Student: The target is a blue (type 1) copper domain-containing protein from Gemmatimonadota, possibly just one domain of it: MQRLLILTTALTALAACSEHSAPSGVGGTTVAVEDNRFTPQQLPIASGSTVTWQWRGGSLHNVTFDDGPTSTTQEDGQFQRQFTAAGTYPYHCTIHGLAMSGSVVVQ

The starting design is a 78-residue minibinder: GRSRVRYRFKSPAARRRFLRKARRQAAYVRGRDALQAYRAIARKPSISAASLQTFIEILRREARRNGRTRRLRVDLLQ

Predicted structure:
């Protein structure tokens, strides 16, 4: 007489909606550094936001602000800057001049 | 795109010769962008065609800006 042990495997699939940790109202704060443009070229942000430039091209570029802060000249990686005061903050790549420019608009 | 093609050095010696030439030119033109570009290039075992072209453009621009054109040499792969 063989008694079959029924192993009930309860596979509980937790359909947890992954809550994105991103704060409400803080959207796109990333700028792609491409060959040879910044995308988006103009980035509106809330006061206090940190903007991240991500190198997505294959060439050397930098992020150089008219008001002074600059990245190193890089072909990959990131650069970050926090903005507090409202205003428009123009920047460019010194290698490619005004043909490769953008701005951050702090509201 | 074409900017992502990477140049393969024929030998470790060819890479060392390229880097030695590149460093000398970056030092000669005395520009911030040239020195930073050299350091970015030297960290990697290869270089994209786009980065090589851009490095040469940096050398020429900073040479003109700093009055350092007389001894500028950009035949870095030879």
């Amino acid at each position: 007489m063989q008694r079959l042990l029924i192993l009930t495997t309860a596979l509980t699939a937790l359909a947890a909606c992954s809550e994105h940790s991103a704060p409400s109202g803080v959207g796109g704060t990333t700028v792609a550094v491409e060959d040879n443009r910044f995308t988006p070229q103009q980035l509106p942000i809330a006061s206090g936001s940190t903007v991240t430039w991500q190198w997505r091209g294959g060439s050397l570029h930098n992020v150089t602000f008219d008001d002074g802060p600059t990245s190193t000249t890089q072909e990959d990686g990131q650069f970050q800057r926090q903005f507090t005061a409202a205003g428009t903050y123009p920047y460019h790549c010194t290698i490619h001049g005004l043909a490769m420019s953008g701005s951050v608009v702090v509201q | 795109g074409r900017s992502r093609v990477r140049y393969r050095f024929k030998s470790p010696a060819a890479r060392r010769r390229f880097l030695r030439k590149a460093r000398r030119q970056a030092a000669y033109v005395r520009g911030r962008d040239a020195l930073q570009a050299y350091r970015a290039i030297a960290r990697k075992p290869s270089i994209s065609a786009a980065s090589l072209q851009t490095f040469i453009e940096i050398l020429r621009r900073e040479a003109r800006r700093n009055g350092r054109t007389r001894r500028l040499r950009v035949d870095l792969l030879q």

Where do they meet?

Tutor: On target loops, around D35, G58 to L60, N62, T72, T73, E75, D76, T94 and I95. All structures and binding effects here are computed, not measured. Each design mutates the running best, initially the starting binder, and replaces it only if predicted binding improves.

Student: What do D33->S and A37->Y do together? In helix 2, D33 hydrogen-bonds to target T94, and A37 rests against target L60.

Tutor: The pair is computed to be strongly unfavorable. No reliable bound arrangement emerges. Serine may be too short to reach, or tyrosine too bulky to fit, but the effects cannot be separated.

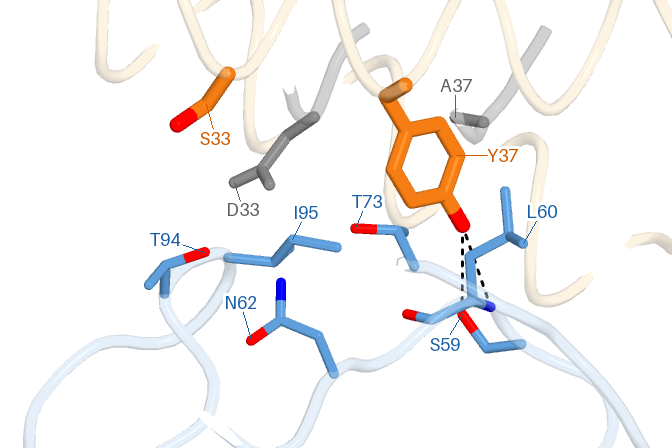
D33->S and A37->Y near target L60 and T94, with old side chains gray, new ones orange and target residues blue. Dashes in these pictures mark polar contacts in a single prediction; only those that persist from model to model count as bonds in the text.

Student: And R4->H? This loop arginine hydrogen-bonds to the backbone of target R56.

Tutor: Predicted binding is essentially unchanged, so R4 stays. Histidine lies against target G58 instead, apparently an even trade.

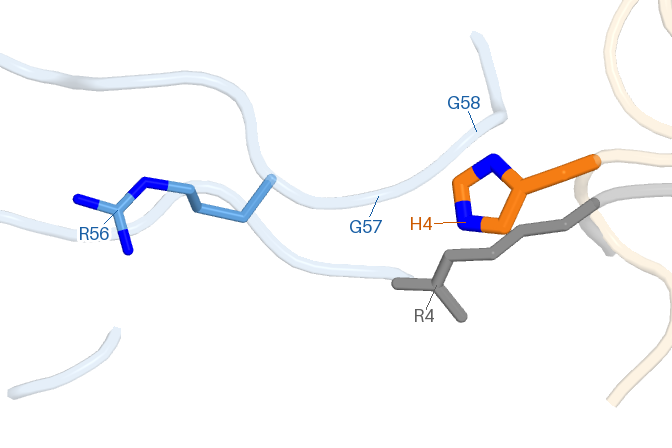
R4->H beside target R56, G57 and G58.

Student: What about S51->N in helix 3? The serine touches target L60 and hydrogen-bonds to target E75 and the G58 backbone.

Tutor: It outperforms in silico and becomes the running best. Asparagine keeps those interactions, adds a hydrogen bond to the target's L60 backbone and touches its S59. An amide can both donate and accept hydrogen bonds, which probably suits this exposed backbone. That seems to outweigh lost contacts from binder R4, S48 and A50.

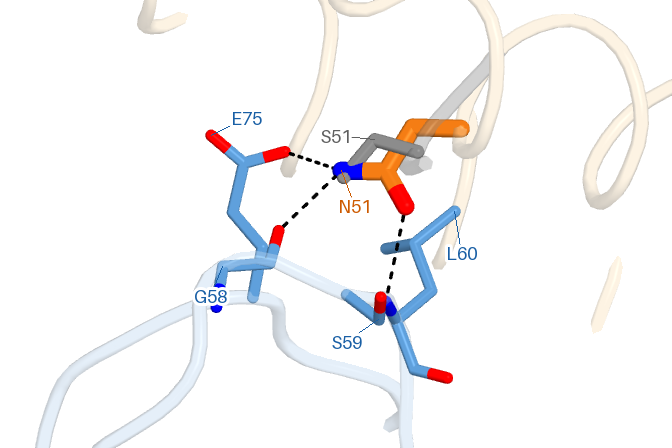
S51->N with target G58, S59, L60 and E75.

Student: How does A37->G fare, removing the methyl group that meets target L60?

Tutor: The calculation disfavors it. Glycine only grazes target L60 and T73. Losing the methyl probably weakens nonpolar packing, and glycine also tends to destabilize helices.

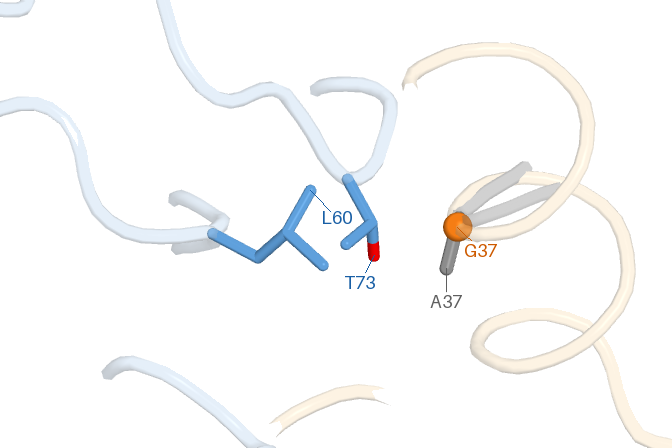
A37->G near target L60 and T73.

Student: Binder I58, in helix 3, sits against target I95. What happens with I58->M?

Tutor: Predicted binding is reduced. Methionine still meets target I95, but binder R61 loses its hydrogen bond to the target's T94 backbone. The longer, more flexible side chain may disturb its neighbor.

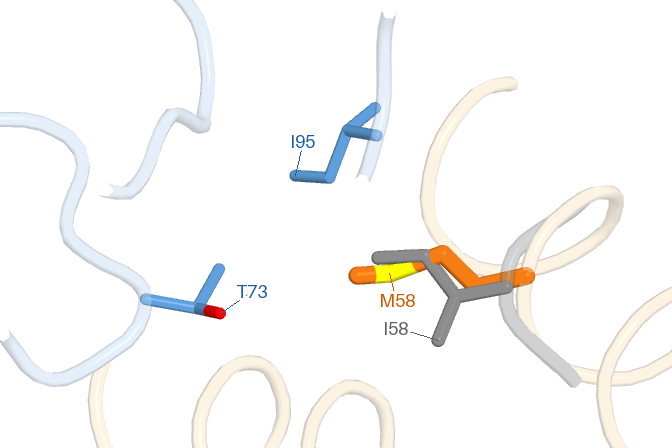
I58->M near target T73 and I95.

Student: And I58->W, at that same contact with target I95?

Tutor: It underperforms badly in silico, and the binder has no dependable placement. Considering methionine too, I infer that there is little room here for anything longer or bulkier than isoleucine.

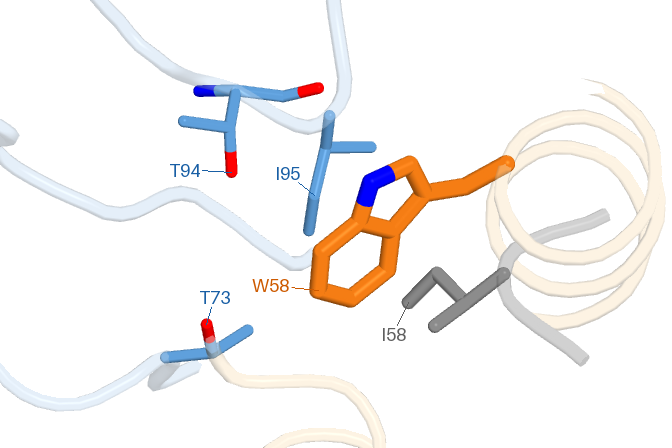
I58->W near target T73, T94 and I95.

Student: What does R4->H do with N51 present? The arginine now has no lasting contact with the target.

Tutor: This time it is computed to be favorable, and H4 joins the running best. Histidine hydrogen-bonds to target D35 and S59 and nestles against G58 and S59. Its compact, polar ring probably fits this loop as N51 positions it, so one mutation can depend on another.

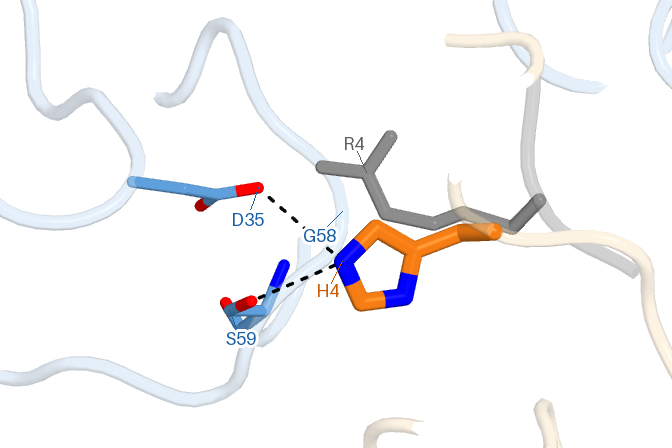
R4->H with target D35, G58 and S59, the old binder overlaid on the new pose.

Student: What about V74->T, at a loop position that doesn't engage the target?

Tutor: The calculation is indifferent, so V74 remains. Threonine forms no contact either. The binder moves and its H4 loses the hydrogen bond to target S59, without evident cost.

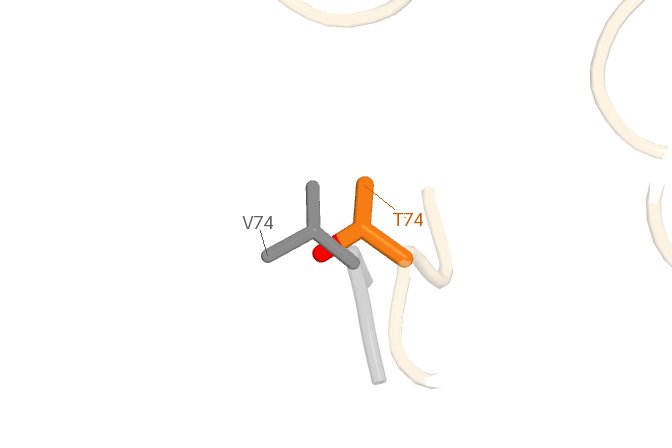
V74->T, with no target residue close enough to draw.

Student: And V5->R? This loop valine has no regular partner on the target.

Tutor: Predicted binding stays about level, and the mutation is dropped. Although the binder repositions, arginine finds no partner, so its charge presumably has little to contribute.

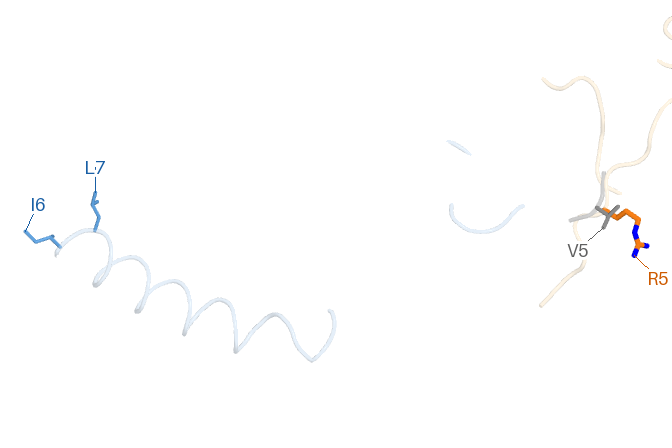
V5->R with target I6 and L7.

Student: Binder R61, in helix 3, hydrogen-bonds to the backbone of target T94 and I95. What comes of R61->I?

Tutor: It is computed to be unfavorable. Isoleucine cannot make those side-chain hydrogen bonds and merely brushes target I95. As the binder shifts, its A37 gains contact with target L60, but its H4 lets go of target G58 and S59. Arginine's reach and hydrogen-bond donors probably anchor this edge.

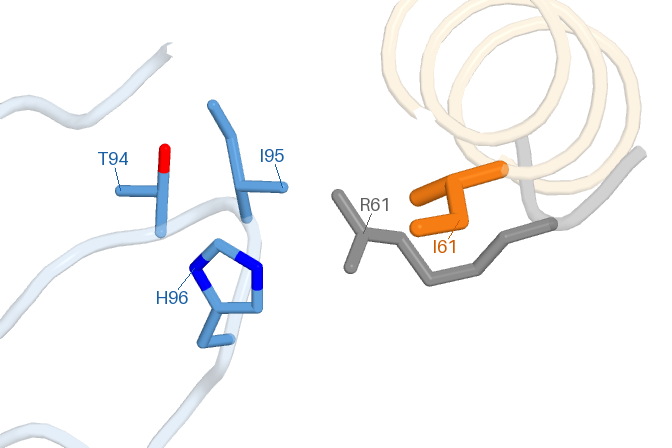
R61->I near target T94, I95 and H96.

Student: What about H4->L, replacing the histidine that meets target D35, G58 and S59?

Tutor: Leucine underperforms in silico. It holds no consistent contact, and the binder settles differently, with its A37 against target L60. Leucine is similar in size but cannot replace the ring's hydrogen bonds, which likely matters beside an aspartate and a serine.

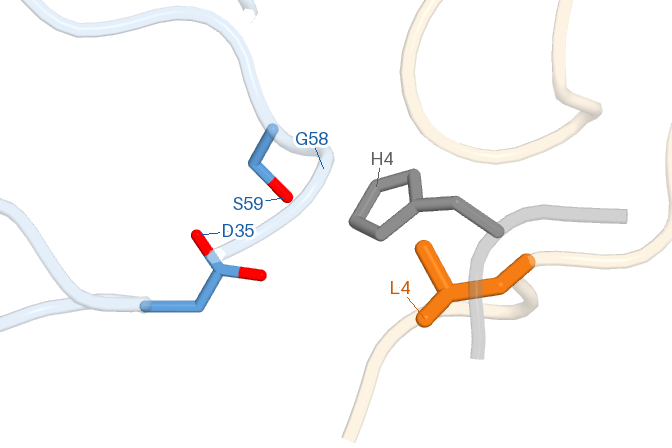
H4->L with target D35, G58 and S59.

Student: How about R8->K, in a loop and without a stable target contact?

Tutor: Predicted binding hardly changes, and R8 is retained. Lysine preserves the charge and likewise leaves the target alone, so there is probably little to distinguish them.

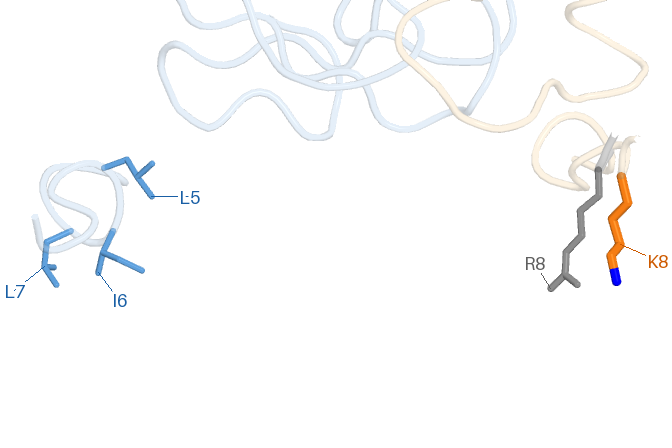
R8->K with target L5, I6 and L7.

Student: R32->E reverses a charge in helix 2, where arginine just skims target T70. What is the result?

Tutor: It is computed to be neutral and is not adopted. Glutamate makes no lasting contact, and the binder's placement changes. The arginine's light touch apparently contributes little.

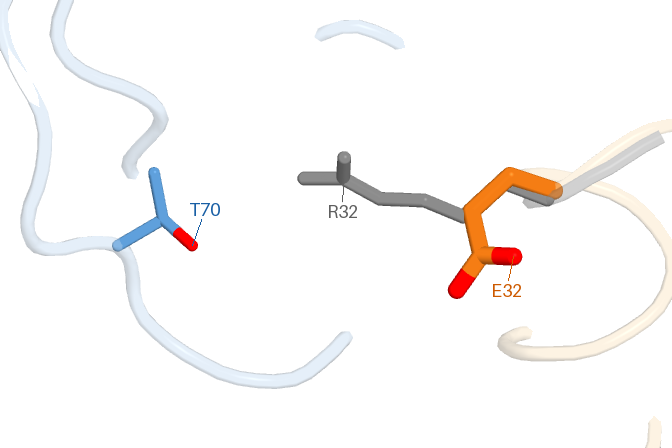
R32->E near target T70.

Student: And S46->I? That loop serine makes no sustained contact with the target.

Tutor: The calculation strongly disfavors it. Isoleucine makes none either, but the binder moves and its H4 loses target G58 and S59. Local contacts don't explain this; perhaps a branched, nonpolar residue distorts the loop leading into helix 3.

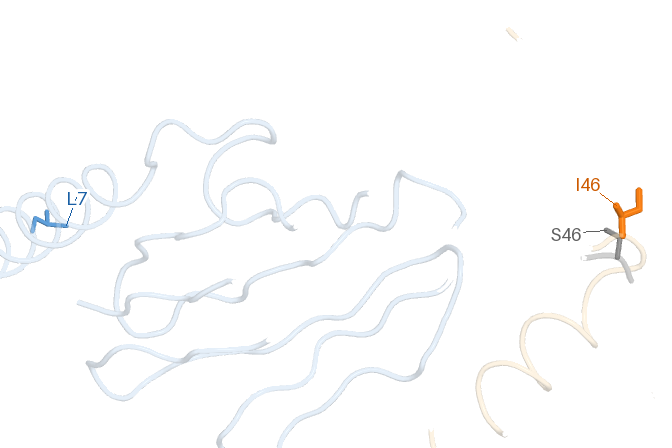
S46->I with target L7.

Student: What about F9->N with Q36->E? Loop residue F9 has no persistent target contact, while Q36 in helix 2 touches and hydrogen-bonds to target T73.

Tutor: Predicted binding is sharply reduced. N9 finds no partner, while E36 contacts target T72 and T73, hydrogen-bonding to the latter's side chain and backbone. Yet the binder is displaced, and its H4 again leaves target G58 and S59. Removing phenylalanine might unsettle the fold, or the added charge might be costly; neither is tested alone.

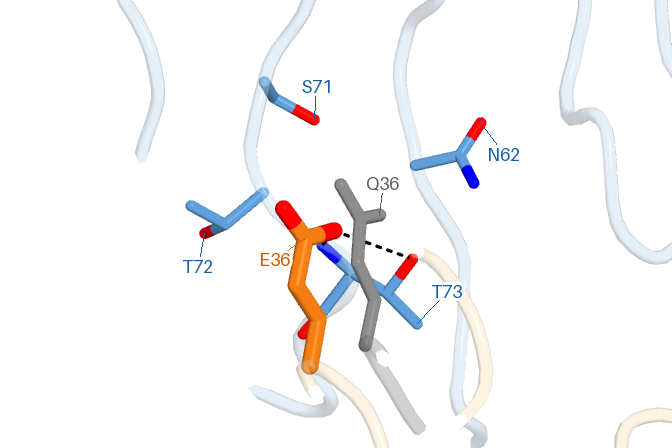
Q36->E near target N62, S71, T72 and T73.

Student: How do R2->P and I58->V fare together? Loop residue R2 doesn't engage the target, and I58 leans on target I95.

Tutor: The pair is favored by the calculation, and both enter the running best. Proline has no target partner, valine still meets target I95, and a rearrangement brings binder D33 against I95 too. A smaller residue at 58 may permit a closer fit, consistent with methionine and tryptophan, but proline could contribute by stiffening its loop.

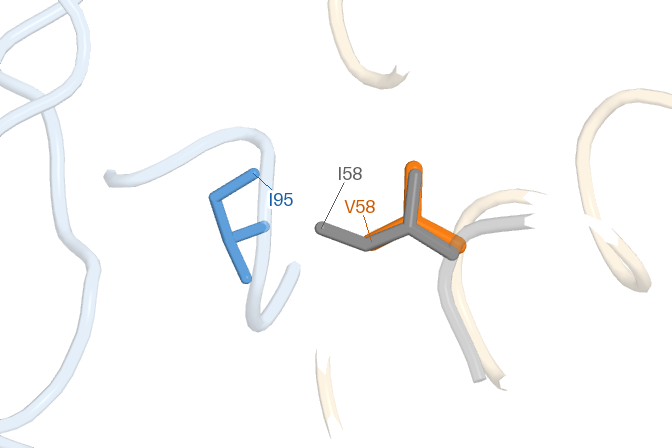
I58->V beside target I95.

Student: What does R32->E do in this background, where the arginine lightly brushes target T64, T70 and S71?

Tutor: Now it outperforms in silico and is carried forward. Glutamate has no stable target contact, so no new bond explains the gain. Arginine may be awkward in this arrangement, or less positive charge may help this very basic binder. The earlier neutral result suggests that either effect depends on context.

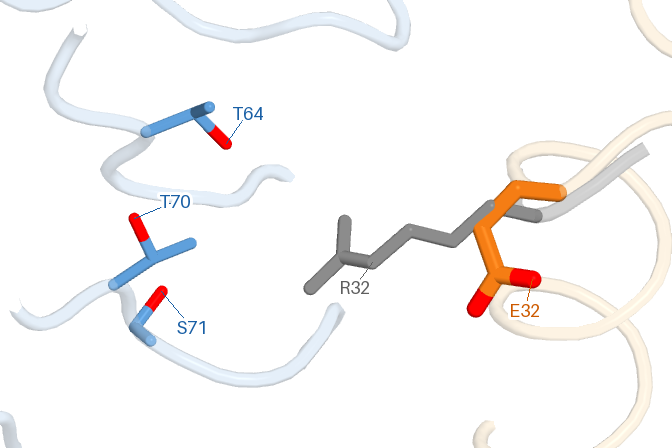
R32->E near target T64, T70 and S71.

Student: And Q36->L with K44->Y? Q36 now only grazes target T72 and T73, while loop residue K44 lies against target E75 and forms a salt bridge with target D76.

Tutor: This design is computed to be highly unfavorable, with no trustworthy bound position. Tyrosine cannot supply the salt bridge, and leucine removes a polar group near two threonines. Either could be responsible.

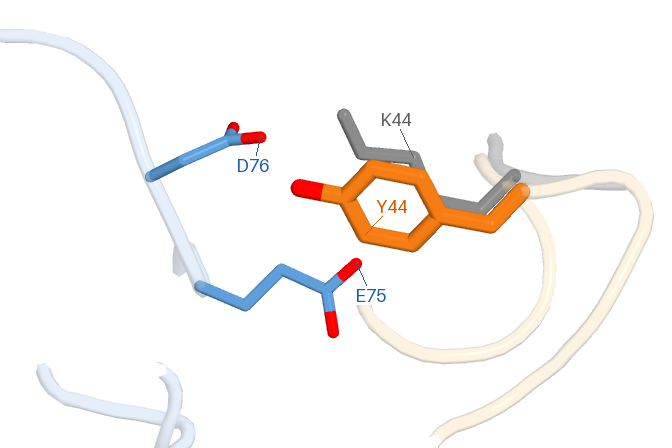
K44->Y near target E75 and D76, the variant overlaid on the earlier design's pose.

Student: Which design is best overall?

Tutor: The one carrying R2->P, R4->H, R32->E, S51->N and I58->V. Its predicted binding is far better than the starting design's, and its interface is modelled with confidence.

Its sequence is: GPSHVRYRFKSPAARRRFLRKARRQAAYVRGEDALQAYRAIARKPSISAANLQTFIEVLRREARRNGRTRRLRVDLLQ

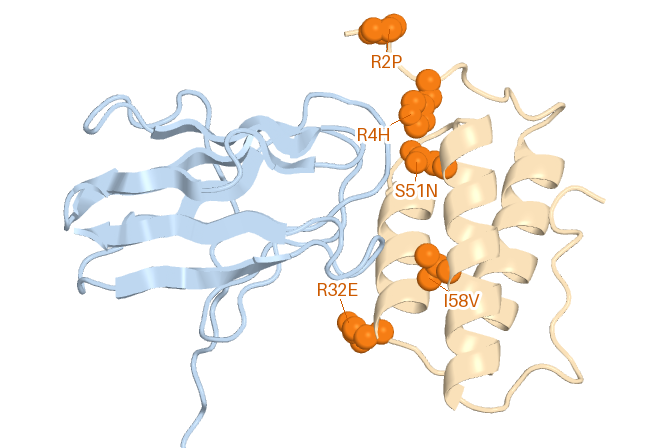
The final complex, with the target pale blue, the binder pale orange and side chains that differ from the start as orange spheres.

Student: So what does this target want from a binder?

Tutor: The predictions favor polar side chains that fit its loops. Binder N51 hydrogen-bonds to target E75 and the G58 and L60 backbone. With it present, H4 bridges target D35 and S59, while R61 reaches the target's T94 and I95 backbone. Compact residues suit the nonpolar spots, with binder V58 against target I95 and T54 against target L60.

In the final model, binder K44 and R6 form salt bridges with target D76 and E75 respectively, D33 hydrogen-bonds to target T94, and R43 to the target's T73 backbone. None of these four is tested by a single mutation.

On the binder, the predictions argue against long or bulky residues at 58, nonpolar replacements at 4 and 61, glycine at 37, and isoleucine at 46, even though that position makes no direct contact.